The target is a YppE family protein from Ectobacillus.

Target sequence: MNQLLFYTNEVLQKNDEMLKMFHKRMEQKADFYTDIKPFVERIDELAVNWKKEAVEWVHAERPRFIHVIQIEQTYENLQRNALECFMSHAKVRRFLETHKAIAYVLNNIIDEVNSM

Starting binder sequence: SPMTEKEKFHEIISELVAYAWEEGEDKSLEEIEEELKKLIKKYGLKNEEFKAQLFDIAKWLYAHIVLAAQARAQ

Here is the predicted structure of the unmutated complex.
Amino acid sequence: MNQLLFYTNEVLQKNDEMLKMFHKRMEQKADFYTDIKPFVERIDELAVNWKKEAVEWVHAERPRFIHVIQIEQTYENLQRNALECFMSHAKVRRFLETHKAIAYVLNNIIDEVNSM
Amino acid sequence: SPMTEKEKFHEIISELVAYAWEEGEDKSLEEIEEELKKLIKKYGLKNEEFKAQLFDIAKWLYAHIVLAAQARAQ
């Protein structure tokens, strides 16, 4: 099994979940201890594993259009949006742009891996 | 109509998160805790258990911001 493809799909699924949580954050207030903290900590764990596999892959395969800086930025974006998707005071445009940026990098990795 | 103590708790968390991210990861724990004190006063939160939980949450927020910054530096 390709570990990079596995983690990339898992993180992509979490990014979709974050968008769903964001759209209902004002109507369904999540509890910090039972909902927010466990979700954020699970994302942190997945994102660490994904980042490790993605950086190793970039170094080993040298894909032409995917760079370590994009991997690092996506890791940071995941950490931010995992928390922001629950917050009534989140900056809406920033959240949505960050969500799109995450999806763009993840889908590019999937496409590149599948083309090899 | 007046906010319940639970509603105040949730809004304080949301504002604290916004503060923690606003200038990037350069906030100290002391700065986050001082902002929390201001938010508790702003919302008039009285519940002592909720106040204690908010200080625990502030420490968690600090650790997540600092840990993220340290991971990037590696």
């Amino acid at each position: 099994m390709n570990q990079l493809l596995f983690y990339t799909n898992e993180v992509l699924q979490k990014n979709d979940e974050m968008l769903k949580m964001f759209h209902k954050r004002m109507e369904q207030k999540a509890d910090f201890y039972t909902d927010i903290k466990p979700f954020v900590e699970r994302i942190d764990e997945l994102a660490v594993n994904w980042k490790k596999e993605a950086v190793e892959w970039v170094h080993a395969e040298r894909p032409r259009f995917i760079h370590v800086i994009q991997i690092e930025q996506t890791y940071e974006n995941l950490q931010r949006n995992a928390l922001e998707c629950f917050m009534s005071h989140a900056k809406v445009r920033r959240f949505l742009e960050t969500h799109k940026a995450i999806a763009y990098v993840l889908n590019n990795i999937i496409d590149e891996v599948n083309s090899m | 109509s007046p906010m319940t103590e639970k509603e105040k708790f949730h809004e304080i968390i949301s504002e604290l998160v916004a503060y923690a991210w606003e200038e990037g990861e350069d906030k100290s724990l002391e700065e986050i805790e001082e902002e929390l004190k201001k938010l508790i006063k702003k919302y008039g939160l009285k519940n002592e258990e909720f106040k204690a939980q908010l200080f625990d949450i502030a420490k968690w927020l600090y650790a997540h911001i600092v840990l993220a910054a340290q991971a990037r530096a590696q």

Every structure and outcome here is computed by a structure prediction model, so the effect of each mutation is inferred rather than measured.

The first mutant makes three mutations in the starting binder, our initial template: S14Q, E15K and I57A. S14, on helix 1, nestles against the target's M87–H89 loop and hydrogen-bonds to both backbone and side chains of S88 and H89. E15 leans on H89, and I57, on helix 3, lies against the target's F32 and Y33. Computed against the template, the outcome is strongly negative for binding. Q14 only brushes the target's A30 and D31, K15 finds no lasting partner, and A57 keeps F32 but loses Y33. The whole binder shifts, with helix 1 leaving the loop for F32 and Y33. Glutamine may be too long for the serine's niche, though any of the three could contribute.

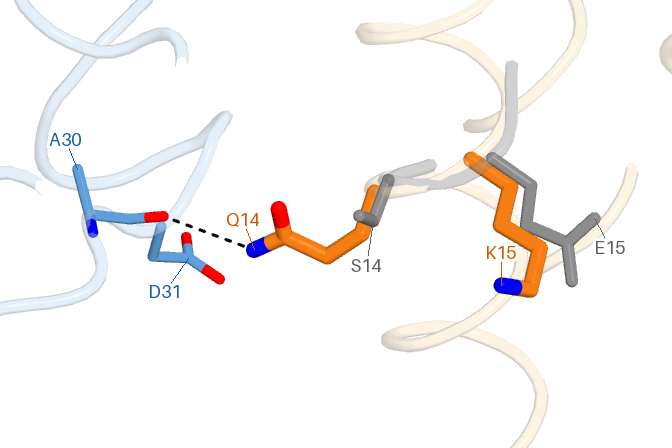
S14Q and E15K near target A30 and D31, with the old binder laid onto the new pose, old side chains in gray, new ones in orange and target residues in blue. Throughout, dashed lines are the polar contacts of just the one model drawn; the discussion ignores those that don't recur across predictions.

Next come Q53L, D56V and A68H, all on helix 3. Q53 rests on the target's Y33 and hydrogen-bonds to it through its own backbone, while D56 grazes Y33 and A68 grazes the target's Q79. Should these be made, the model expects recognition to deteriorate sharply. L53 still touches Y33 without the hydrogen bond, V56 remains marginal, and H68 settles against Q79. Such modest changes hardly explain so large a drop.

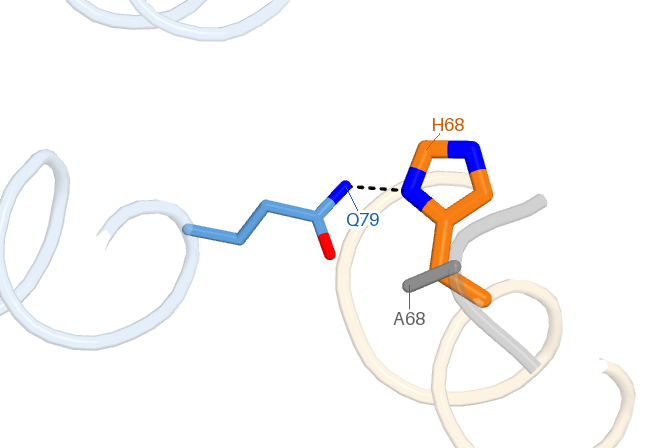
A68H beside target Q79.

N47D alters a binder loop residue that has no regular contact with the target. With it installed, the binder is predicted to be equivalent to the template. D47 stays clear of the target too, so its charge presumably has nothing to act on there. The template is unchanged.

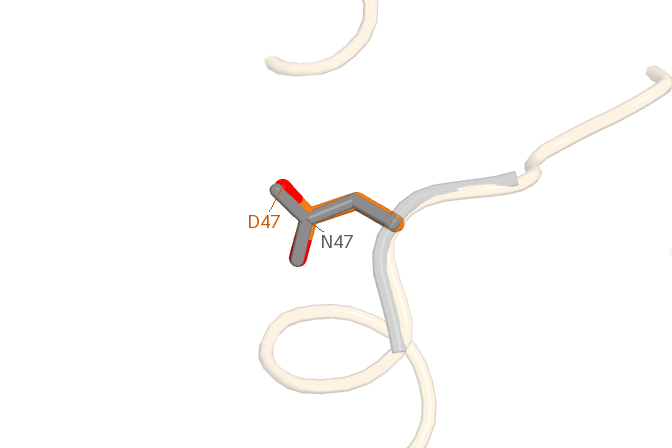
N47D, with no target residue close enough to draw.

A68H now comes alone, replacing the alanine that skims the target's Q79. It is predicted to preserve affinity, and is not carried forward. H68 hydrogen-bonds to Q79, and the binder's H64 picks up the target's V40 and the Q79 backbone, for no net benefit. This suggests that the earlier triple suffered from Q53L, D56V or the combination, rather than from the histidine itself.

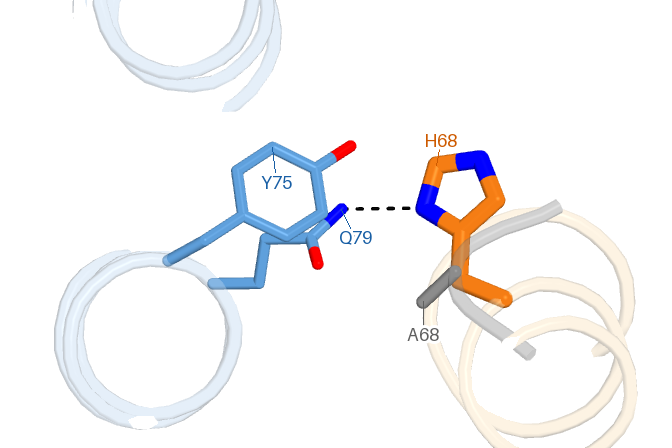
A68H with target Y75 and Q79.

The following mutant combines A18V, Y43H and Q53V. A18 on helix 1 and Y43 on helix 2 both sit at the fringe of the target's H89, and Q53 lies on Y33. The predicted binding outlook is very poor. V18 presses closer to H89, H43 loses touch, and V53 keeps Y33 without the backbone hydrogen bond. The binder's I57 also comes off Y33. A beta-branched valine is a mediocre helix former and might disturb this stretch, but nothing isolates it.

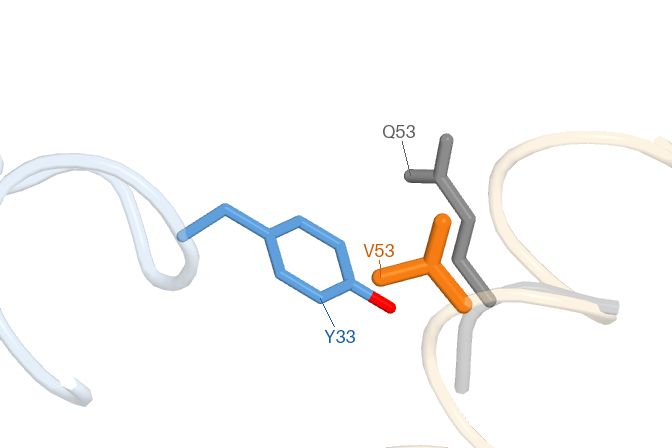
Q53V beside target Y33.

W21Y changes the helix 1 tryptophan that lies across the target's R80 and E84. The computed outcome is positive for binding, and this mutant becomes the template. Y21 covers the same residues, while the binder's H64 gains contact with the target's Q79, including a hydrogen bond to its backbone. A smaller ring with a polar tip may suit this charged surface better, although the contacts give no clear explanation. Q53 loses its backbone hydrogen bond to Y33, so that bond appears dispensable.

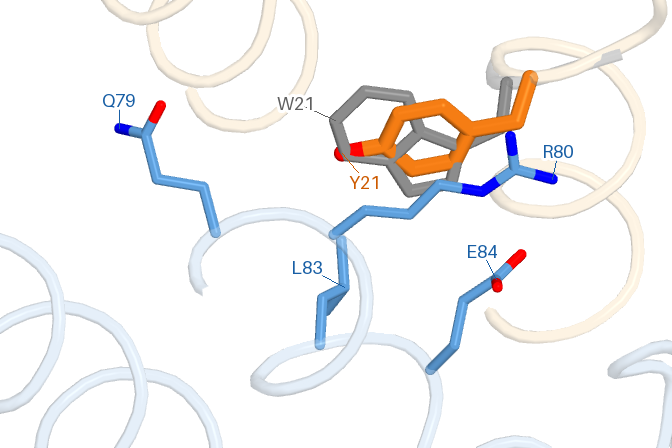
W21Y with target Q79, R80, L83 and E84.

On this new template we have Y21E, Q53A and A71G. Y21 sits on the target's R80 and E84, Q53 on Y33, and A71 just reaches K51 and Y75. If all three are made, predicted recognition deteriorates. E21 gains a backbone hydrogen bond to the target's R94, but gives up R80 and brings its carboxylate close to that of E84. A53 still touches Y33, and G71 stays peripheral. Charge repulsion is a plausible cause, with glycine perhaps loosening the end of the helix as well.

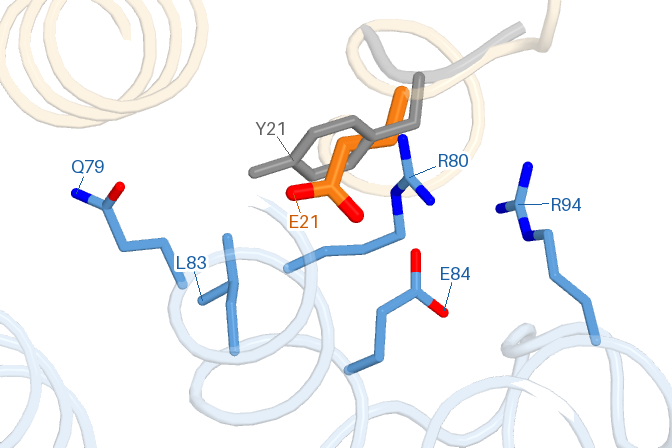
Y21E among target Q79, R80, L83, E84 and R94.

E15S, Q53Y and L67T replace the binder's glutamate against target H89, its glutamine against Y33, and a helix 3 leucine with no steady partner. With these installed, the model predicts an inferior binder. Y53 remains against Y33, and T67 comes just within reach of the target's Y75. S15 and the binder's E11 now hydrogen-bond to H89, while S14 loses its bond to that side chain. The new bonds may be a poor trade for the original, though the other mutations cloud that reading.

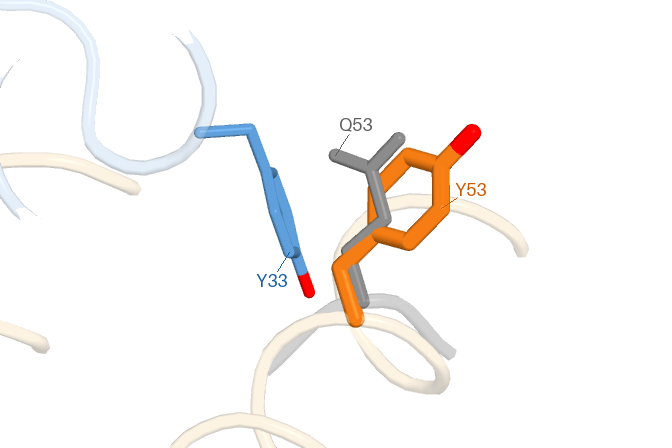
Q53Y beside target Y33.

W60K replaces a helix 3 tryptophan that spreads over the target's F32, K37, V40 and L83 and hydrogen-bonds to E41. Compared with the template, it is predicted to reduce affinity. K60 retains only K37, and elsewhere the binder's I13 loses F32 and its H64 loses the hydrogen bond to D44. New hydrogen bonds from the binder's Q53 and D56 to Y33 do not compensate. Here the cause is a single mutation, and a slender, charged chain probably cannot cover the hydrophobic patch as the broad indole does.

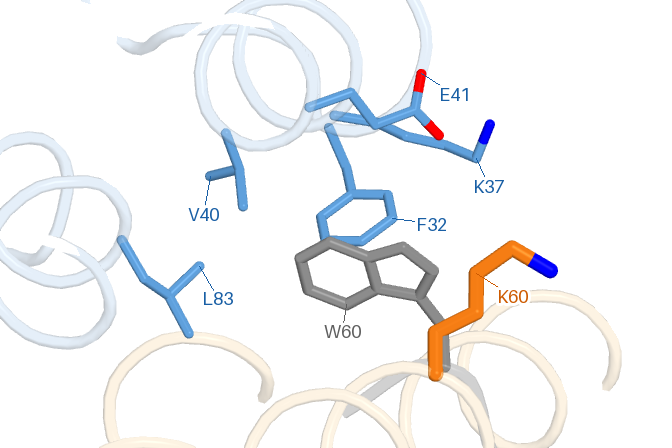
W60K with target F32, K37, V40, E41 and L83.

Y21L, H64R and A68R come together. Y21 covers the target's R80 and E84, H64 hydrogen-bonds to D44 and the Q79 backbone, and A68 lightly meets Y75 and Q79. The modelled binding outlook is neutral, so the template stays. L21 keeps both partners and adds a backbone hydrogen bond to R80. R64 lies along the target's V40 and L83 and forms a salt bridge with D44, while R68 rests on Q79. The binder's E22 pairs with the target's R80 and R94 but also approaches the like-charged E84. Gains and losses may be cancelling.

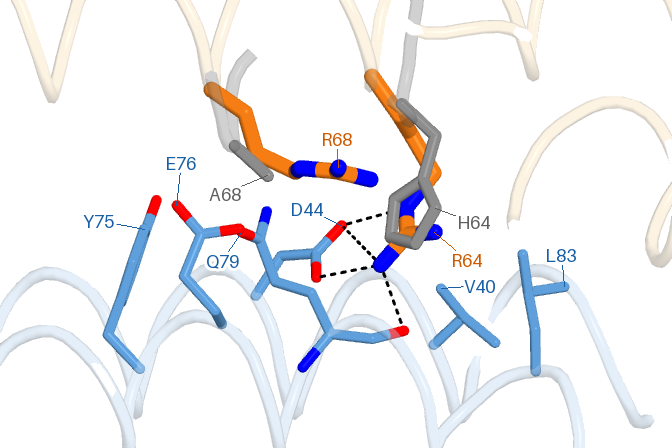
H64R and A68R with target V40, D44, Y75, E76, Q79 and L83.

H10A trims a helix 1 histidine that only skirts the target's A30 and D31. Computed against the template, the result is flat for binding, and the mutation is left behind. A10 has no lasting contact, and a salt bridge appears between the binder's E23 and the target's R94. The histidine seems to contribute little.

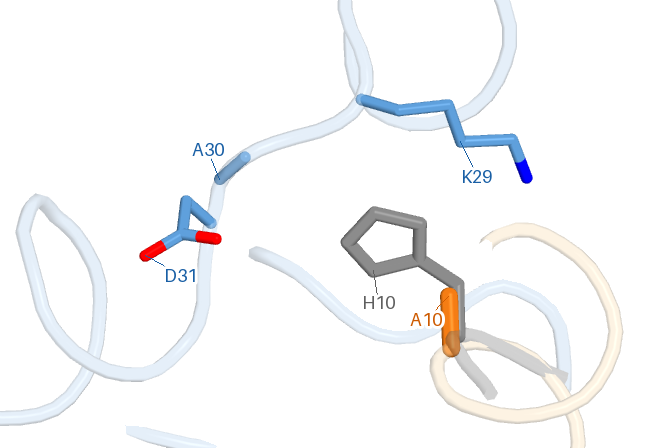
H10A near target K29, A30 and D31.

R72K changes the residue near the end of helix 3 that lies against the target's E76 and forms a salt bridge with it. Should it be made, recognition is expected to continue unaltered. K72 reproduces both interactions, so either positive side chain seems to serve. The template keeps its arginine.

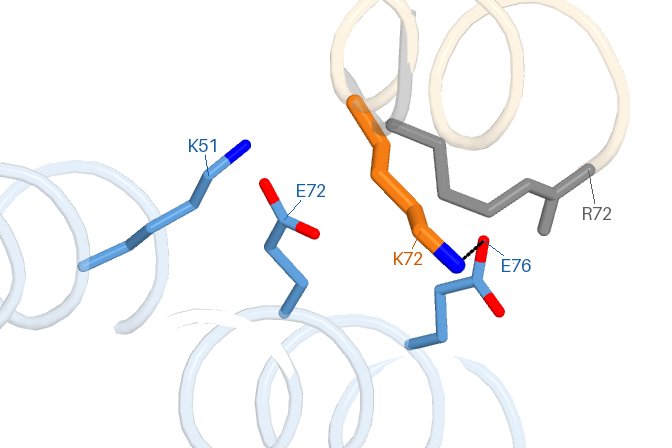
R72K with target K51, E72 and E76.

The next mutant carries E11D, I13A and D56E. E11 forms a salt bridge with the target's K29 and a hydrogen bond with S88, I13 contacts F32 and M87, and D56 is at the edge of Y33. With these in place, the binder is predicted to be far inferior. D11 holds K29 but loses S88, A13 makes no stable contact, and E56 stays marginal. The binder's I57 also slips off Y33. I suspect the missing hydrophobic bulk at position 13, which spans two of the target's loops, though the mutations are not separated.

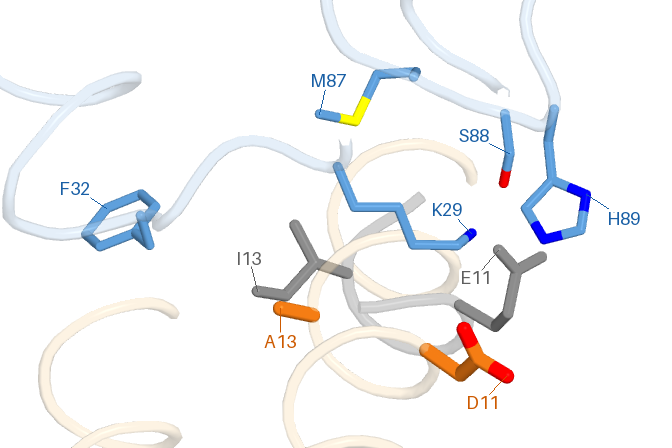
E11D and I13A with target K29, F32, M87, S88 and H89.

E15L replaces the binder glutamate that leans on the target's H89. It is predicted to leave affinity about where it is, and is not kept. L15 leans on H89 too, so the charge seems unnecessary. The binder's E11 swaps K29 and S88 for H89, and its I13 lets go of F32. Those particular contacts can apparently be traded at little cost.

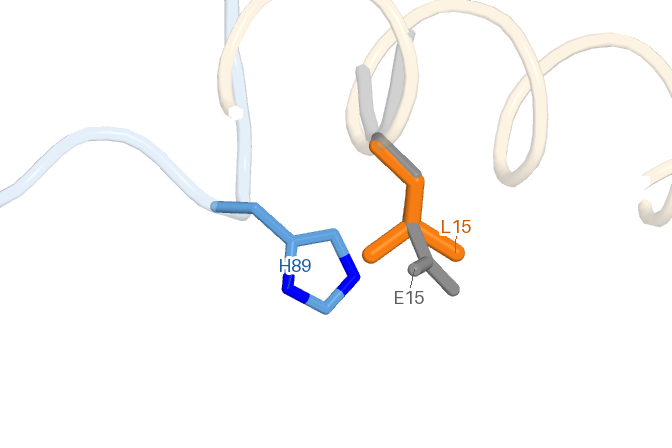
E15L beside target H89.

Now take L39I, H64K and A68P. L39, on helix 2, has no regular target contact, H64 hydrogen-bonds to the target's D44 and the Q79 backbone, and A68 brushes Y75 and Q79. The predicted binding outlook is positive, and all three mutations pass into the template. K64 lays its aliphatic stem along the target's V40 and L83 and ends in a salt bridge with D44, while the binder's E22 pairs with the target's K91. Neither I39 nor P68 holds a contact. Lysine is a good chemical match for this spot, but arginine made similar contacts in a mutant that gained nothing. Internal repacking by I39, or a change in helix shape from P68, could also matter.

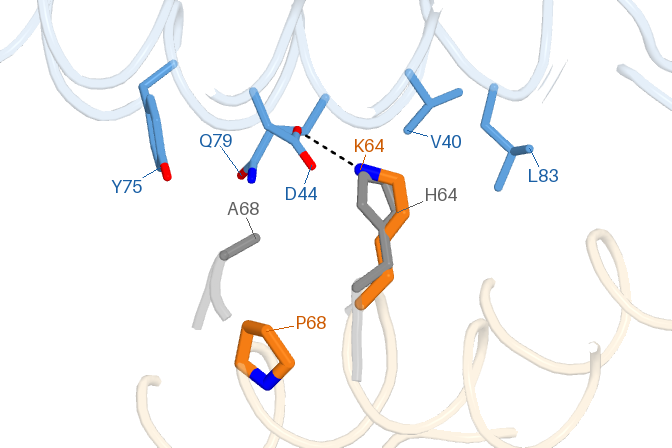
H64K and A68P with target V40, D44, Y75, Q79 and L83.

H10N, S14D and Y21L all fall on helix 1. In this template H10 rests against the target's K29, S14 is hydrogen-bonded into the M87–H89 loop, and Y21 covers R80 and E84. The computed outcome is negative for binding. N10 loses contact and L21 keeps both partners. D14 pairs with K29 and still bonds to S88, but forfeits M87, H89 and the loop backbone. The binder's E11 loses K29 and S88, and its I13 loses M87. Since Y21L and a different mutation at position 10 each appeared in neutral mutants, S14D is the likeliest cause.

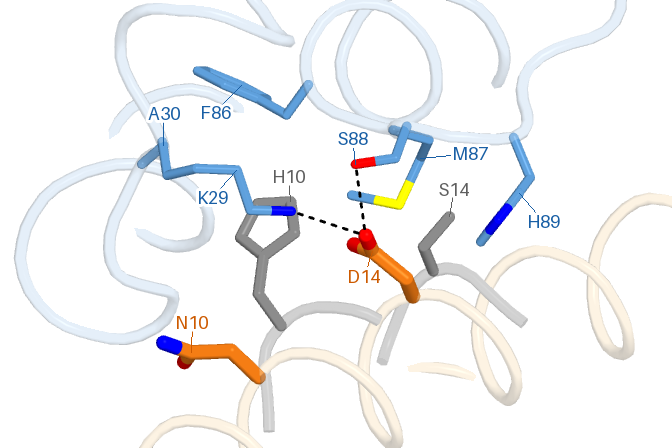
S14D and H10N with target K29, A30, F86, M87, S88 and H89.

S14Y, Q53L and L61Y replace the binder's serine in the target's M87–H89 loop, its glutamine on Y33, and a helix 3 leucine that just reaches L83. If these are made, predicted recognition deteriorates severely. The model cannot place the binder reliably, so there are no new contacts to interpret. Tyrosine is probably too large for the serine's niche, but Q53L has appeared in another poor mutant and Y61 could crowd the binder's core.

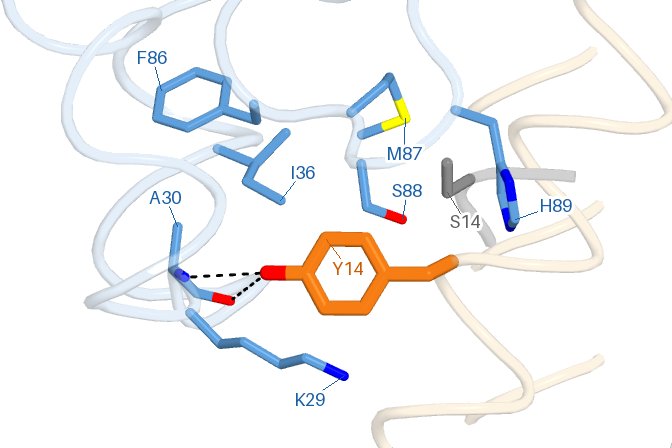
S14Y with target K29, A30, I36, F86, M87, S88 and H89.

The best design overall carries W21Y, L39I, H64K and A68P. It is predicted to bind better than the starting binder, with a confidently modelled interface.

Final binder sequence: SPMTEKEKFHEIISELVAYAYEEGEDKSLEEIEEELKKIIKKYGLKNEEFKAQLFDIAKWLYAKIVLPAQARAQ

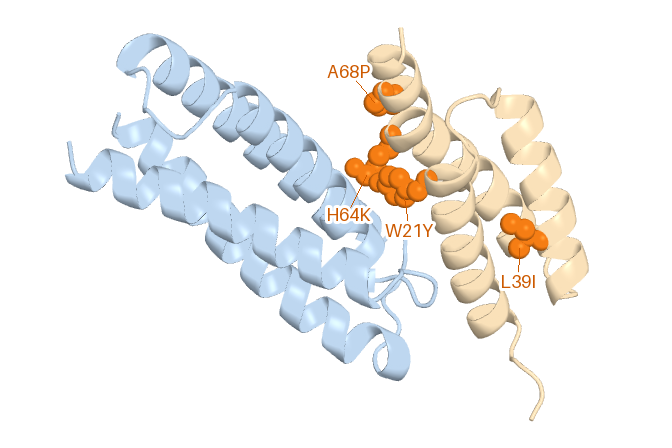
The final complex, with the target in pale blue, the binder in pale orange and side chains that differ from the start as orange spheres.

For this target, the predictions favor a binder that grips with helices 1 and 3. Helix 1 wants a small hydrogen-bonding serine at 14 for the target's M87–H89 loop, flanked by hydrophobic I13 and V17 against F32, L83 and M87. At 21, tyrosine is preferred to tryptophan over the target's R80 and E84. Helix 3 wants a broad aromatic at 60 for the patch formed by F32, V40 and L83, with I57 against F32 and Y33. The best design also has positive side chains at 64 and 72, facing the target's D44 and E76, and glutamates at 11 and 22, facing K29 and K91. Binder positions 10, 15, 47 and 68 tolerate the single changes tried.

The clearest thing to avoid is lysine in place of W60. The predictions also disfavor enlarging or charging S14, shrinking I13 or I57, putting an acid at 21 and replacing Q53, although that evidence comes entirely from combined mutations. Extra hydrogen bonds and salt bridges at the rim do not by themselves improve predicted binding.